# Reading a minibinder interface on a putative MarR family regulator

The starting design is an 86-residue minibinder that rests its first two helices, and the loop between them, against a largely helical patch of a putative MarR family transcriptional regulator. All structures and binding effects here are computed estimates that only experiments could confirm.

Target: MDAEETQPVKHQSNSEPGSGDGQDLGPNLLYAIKQLELAIRSRMDTILRPAGITALQHTALTVLRRCDGLSSAELARTSFVTAQTMGEMIIALESRGLVSRRVDPHNRRQMPTSVTATGVELLDCYNAEVSALEEQMVSQLTLRKRGTLREYLHSCRAGLTGTEAH

Starting design: SDDDESDEELRAALKRALRRVRNLIEYYKRRKDEKLVRNLLEAIVKHAKSKRVARIMRKIMKKFGPDASILKILKAIAKKFEKLLA

A model of the two together, with the target as the first chain:
């Protein structure tokens, strides 16, 4: 009466089925949102190439049009770029007369920034193409689902920033 | 159709276009960014809601050769619009 002992064979994870393609290859939500943002950025850069501004510069102009008087530091925080990157973008936009800054000789890091009339004209001139891109992006969604998507994106952003999502 | 525009709508479109063209003139005088100004003028024409305003602008733009200054083109457009609004 002998008990036969078998050794467990554990060399690799059970999720590696030889040379075949693995399971669970779908993108998670972080990856899906990143892919969408990159696609939007690529299309926006193409749309804006004749104006000689980037998608990020267009975003900065759009934010400043909505929220006049933000400093470059405030704009950087709302745009999720470094303060150095935003500062360089604002200098480039100012050198072209697309924004203006009020100078406080005692606190140059808090100079409020405004969009100029030409900056507004640029935004207006490209509004149709930007709107068409947005429509293309959401064309498979009903109006109700588009509203729900907007709410979900706000909630997700609030979760990452600690701001209440209302 | 494209010709359904009322005289009041045309007049409003002319006023809006004239203001935009005048803004480009003032910008060009300060910044001399000819490429941006040309591209903005072309975008104004391309996306104009009034087909009649766009047609007038394109007709004037075609009168100038490829070497004409953007300032001359803008001033010609502004002069035409001022005449139509007088």

On the binder's first helix, R20 forms a salt bridge with target E121, Y27 lies against T118 and hydrogen-bonds to the backbone of R96, and R31 touches G97. Binder D33, in the loop, pairs with target R96.

Along the binder's second helix, L36 meets target A51, while N39 rests on P50 and hydrogen-bonds to its backbone. Binder L40 covers target L122 and C125, and A43 and I44 also touch C125. Further on, binder K46 forms a salt bridge with target E129, and H47 lies against A128 and E129.

Each mutant is compared with the parent sequence, meaning the best design up to that point.

## 1. What does R31Q do near the end of the first helix?

R31Q ranks better and is carried into the parent sequence. The binder's arginine touches only target G97, whereas glutamine lies against R96 as well. A shorter, neutral side chain can probably settle beside that target arginine without the repulsion between like charges.

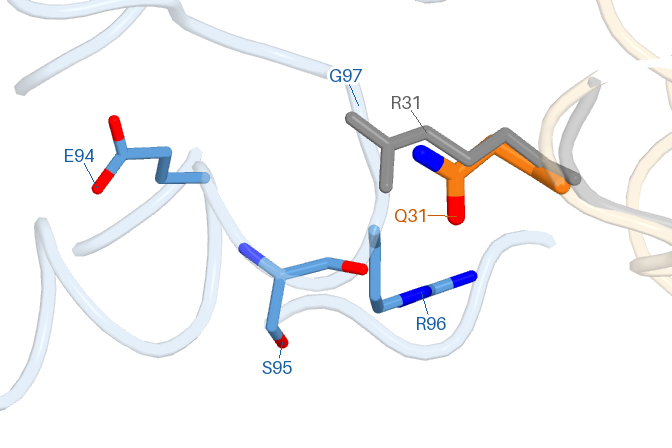
R31Q beside target S95, R96 and G97, with the old side chain in gray, the new one in orange and the target's residues in blue. The close-ups each come from a single predicted structure, whose polar contacts are dashed; the description keeps to bonds found in a majority of the models.

## 2. How does an aromatic ring fare in L36F?

With L36F, predicted affinity falls sharply, so leucine stays. Leucine contacts target A51, and phenylalanine extends to L98, T118 and L122 too, while binder H47 gains contact with E129. However, binder Y27 and Q31 both leave target G97, and the salt bridge from binder D33 to R96 breaks. The bulky ring may win its contacts by prying the binder away from the neighboring target loop.

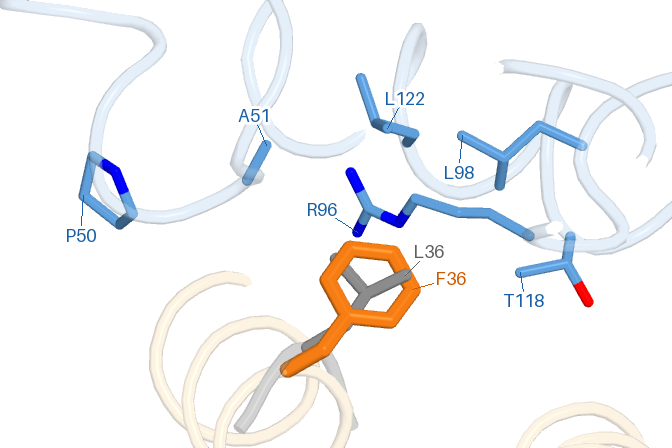
L36F among target P50, A51, R96, L98, T118 and L122.

## 3. What follows from shortening a leucine with L40V?

L40V ranks far worse. The parent's leucine lies across target L122 and C125, but the valine mutant cannot be placed reliably on the target, so its contacts are unknown. Valine is shorter and less favorable in a helix, and either property could weaken this hydrophobic center.

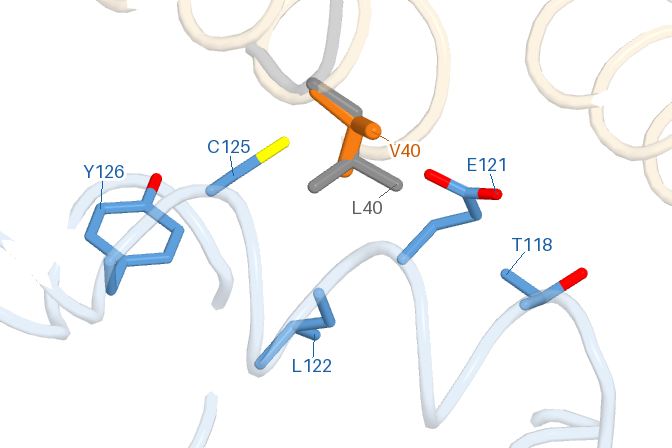
L40V with target E121, L122, C125 and Y126 nearby.

## 4. How does N39M compare with the polar original?

The predicted effect of N39M is negative. Methionine keeps asparagine's contact with target P50 and adds A51 and Y126, but it cannot donate the hydrogen bond to the P50 backbone. The salt bridge between binder K46 and target E129 also disappears. The added nonpolar contact apparently does not repay these polar losses.

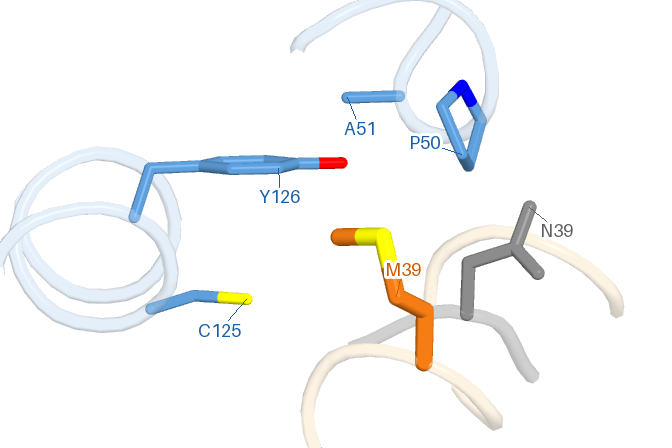
N39M next to target P50, A51 and Y126.

## 5. What happens at the edge of the site with H47M?

H47M is expected to hurt. In the parent, histidine sits against target A128, while methionine lies on D124 and C125 instead. Binder K46 again loses its salt bridge to E129. This acidic edge of the target may suit a polar ring better than a flexible hydrophobic chain.

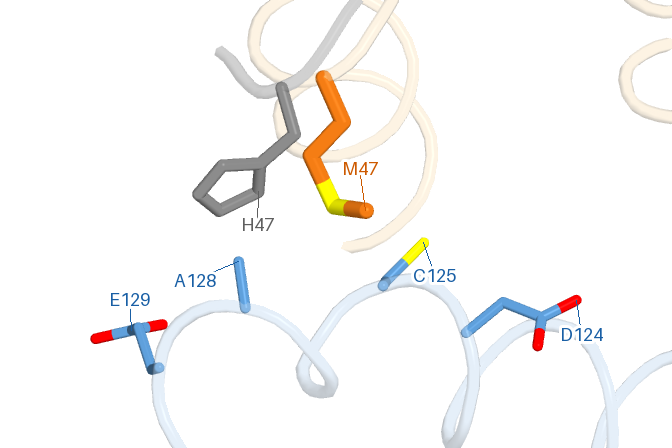
H47M near target D124, C125, A128 and E129.

## 6. What comes of exchanging a ring for a charge in Y27K?

The modelled interface deteriorates severely with Y27K. The parent's tyrosine lies against target G97 and T118 and hydrogen-bonds to the R96 backbone, whereas the lysine mutant yields no dependable binding arrangement. Lysine can donate hydrogen bonds, but it lacks the broad, rigid surface that probably holds this spot.

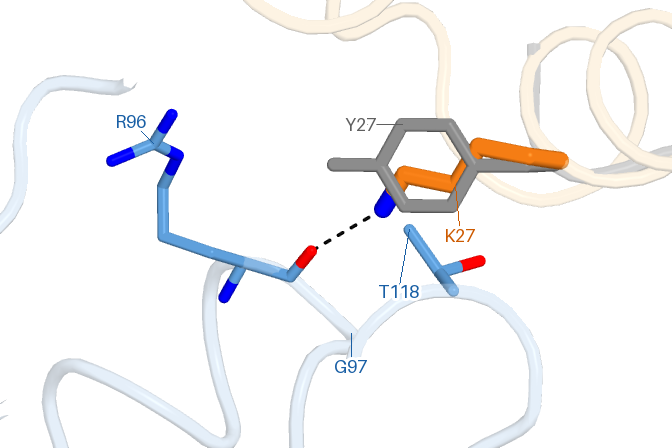
Y27K facing target R96, G97 and T118.

## 7. How does a smaller hydroxyl side chain behave in Y27T?

Y27T also ranks far worse, and its position on the target is again uncertain. Threonine retains a hydroxyl but is probably too short to reach the target's R96 backbone while covering G97 and T118. Together, the replacements at binder position 27 suggest that tyrosine's shape and reach matter more than polarity alone.

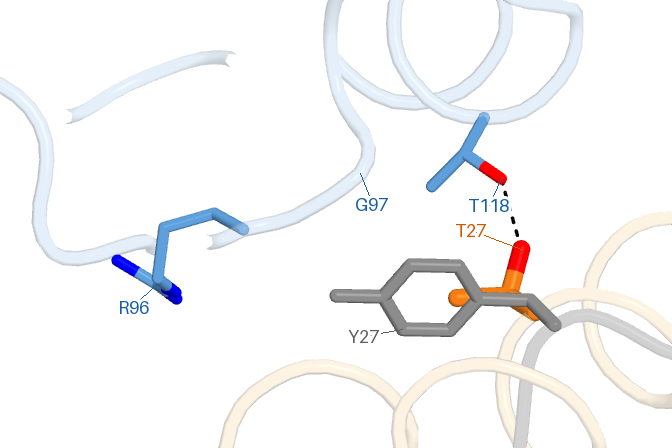
Y27T facing target R96, G97 and T118.

## 8. What does a more flexible chain change in I44M?

Predicted affinity falls with I44M. In the current parent, isoleucine rests against target E121, but methionine only grazes E121 and C125. Binder Q31 also loses touch with target G97. Isoleucine's compact, branched shape may support a fit that an unbranched chain holds less well.

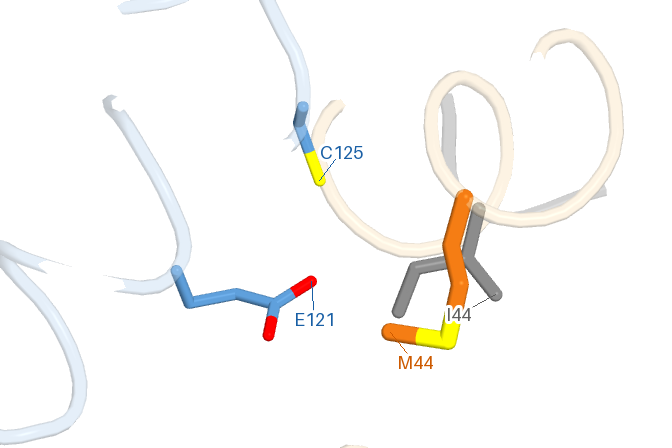
I44M beside target E121 and C125.

## 9. What is the effect of adding an acid with Q31E?

Q31E has a strongly negative predicted effect. Glutamine lies against target R96 and G97, while the similarly sized glutamate leaves the complex without a trustworthy model. An acid might seem a natural partner for R96, and no contacts are available to explain the result. It could be repelled by nearby backbone carbonyls or by binder D33. Of arginine, glutamine and glutamate, the neutral option ranks highest here.

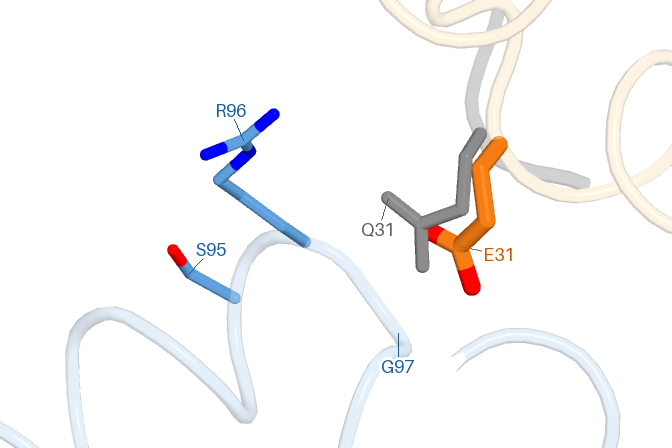
Q31E near target S95, R96 and G97.

## 10. What does D33A do in the binder's loop?

D33A is expected to hurt considerably. Aspartate forms a salt bridge with target R96, whereas alanine makes no lasting contact with the target, and binder Q31 slips off G97. The charge pair probably secures this end of the interface, though aspartate may also help shape the binder's loop.

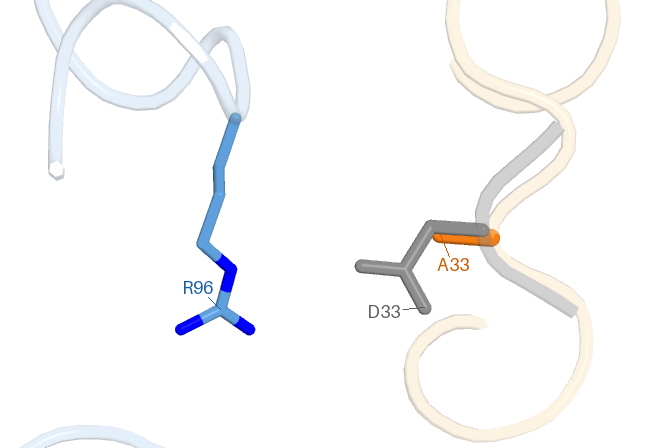
D33A opposite target R96.

## 11. How does an amide perform in I44N?

I44N ranks far below the parent. Asparagine replaces isoleucine's packing against target E121 with a hydrogen bond, and binder L24 comes into contact with E121 too. Meanwhile, binder R20 loses its salt bridge to that same glutamate. The new bond seems a poor trade for the charge pair and the snug nonpolar fit, and asparagine is also less favorable in a helix.

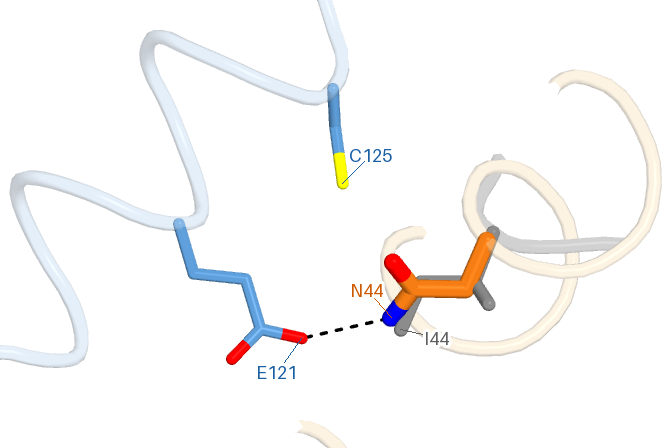
I44N beside target E121 and C125.

## 12. What happens when I44R puts a positive charge there?

Predicted affinity drops steeply with I44R. Where isoleucine simply leans on target E121, arginine forms a salt bridge with it and touches C125, but binder K46 loses its bridge to E129. Methionine, asparagine and arginine each cost a contact elsewhere, which suggests that isoleucine helps seat the binder as a whole.

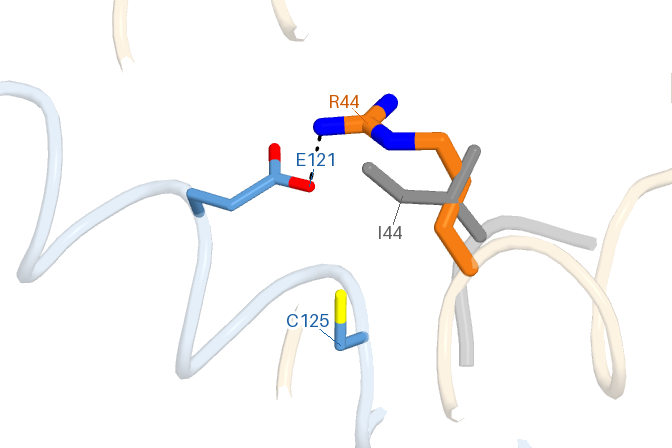
I44R beside target E121 and C125.

## 13. What does N23V change on the first helix?

The modelled interface improves with N23V, and the replacement joins R31Q in the parent sequence. Asparagine has no persistent target contact here, while valine rests against target A117. A small hydrophobic side chain suits alanine's methyl group and probably extends the interface without disturbing its neighbors.

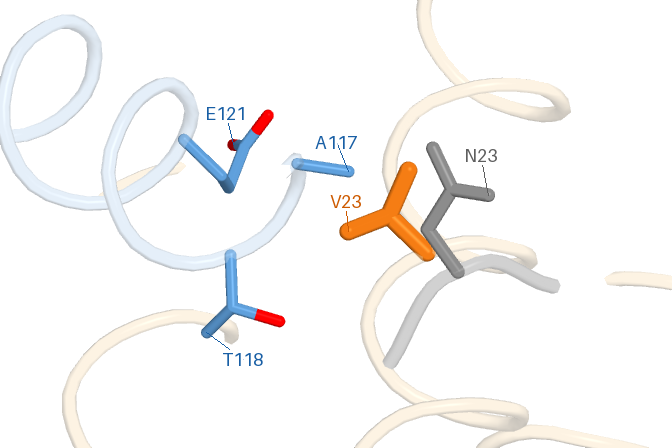
N23V near target A117, T118 and E121.

## 14. How does a much longer side chain fit in A43R?

A43R is expected to help and is also carried forward. Alanine touches only target C125. Arginine keeps that contact, lies along Y126 and hydrogen-bonds to it, and forms a salt bridge with E129. Binder N39 moves its hydrogen bond from the target's P50 backbone to Y126. There seems to be room here that alanine leaves unused, although this mutant alone cannot separate the value of packing from that of charge.

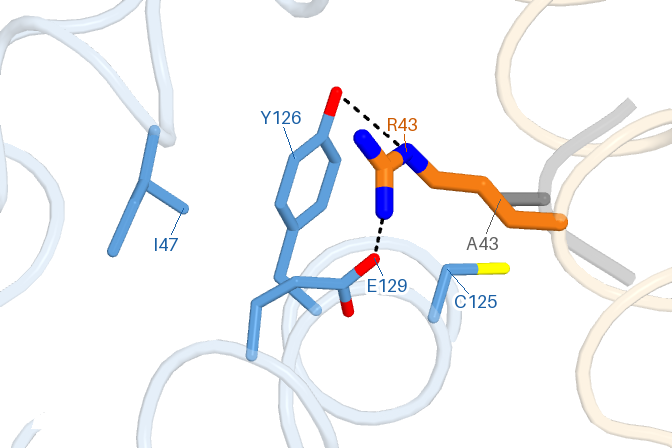
A43R among target I47, C125, Y126 and E129.

## 15. What does removing that charge with R43L do?

R43L ranks about the same, so the parent keeps its arginine. Leucine gives up the hydrogen bond and salt bridge but still lies against target C125, Y126 and E129. Binder L40 gains contact with Y126, and I44 with C125. The tie suggests that filling this space is what counts, with extra nonpolar contact able to stand in for arginine's polar bonds.

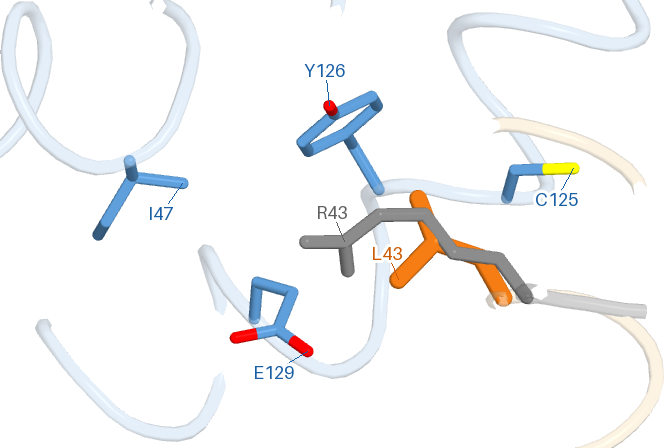
R43L among target I47, C125, Y126 and E129.

## What the target asks of a binder

The best design overall is N23V/R31Q/A43R, which ranks far better than the start and has a confidently predicted interface.

Final design: SDDDESDEELRAALKRALRRVRVLIEYYKRQKDEKLVRNLLERIVKHAKSKRVARIMRKIMKKFGPDASILKILKAIAKKFEKLLA

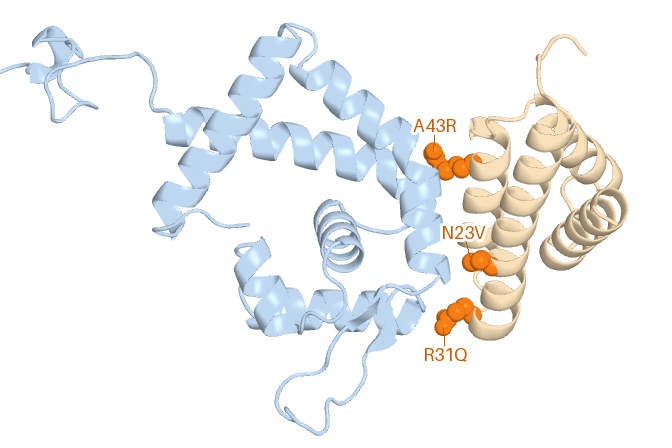
The whole final complex, with the target in pale blue, the binder in pale orange and the side chains that differ from the start as orange spheres.

Around the target's R96 and G97, the predictions favor tyrosine at binder position 27, neutral glutamine at 31 and aspartate at 33 to pair with R96. In the center, they favor leucine at 36 against target A51, leucine at 40 over L122 and C125, and isoleucine at 44. A small hydrophobe at binder position 23 picks up target A117, and a larger side chain at 43, either arginine or leucine, reaches Y126.

Around the rim, they favor keeping binder N39 and H47, which in the final model hydrogen-bond to target Y126 and E129 respectively. Binder R20 and K46 form salt bridges with target E121 and E129, though neither position is tested directly.

The predictions argue against losing the ring at binder position 27 or the acid at 33, adding an acid at 31, enlarging 36 or shortening 40. They also disfavor methionine at 39 and 47, and flexible or polar substitutes at 44. Above all, they favor new contacts that leave the rest of the binder seated as it is.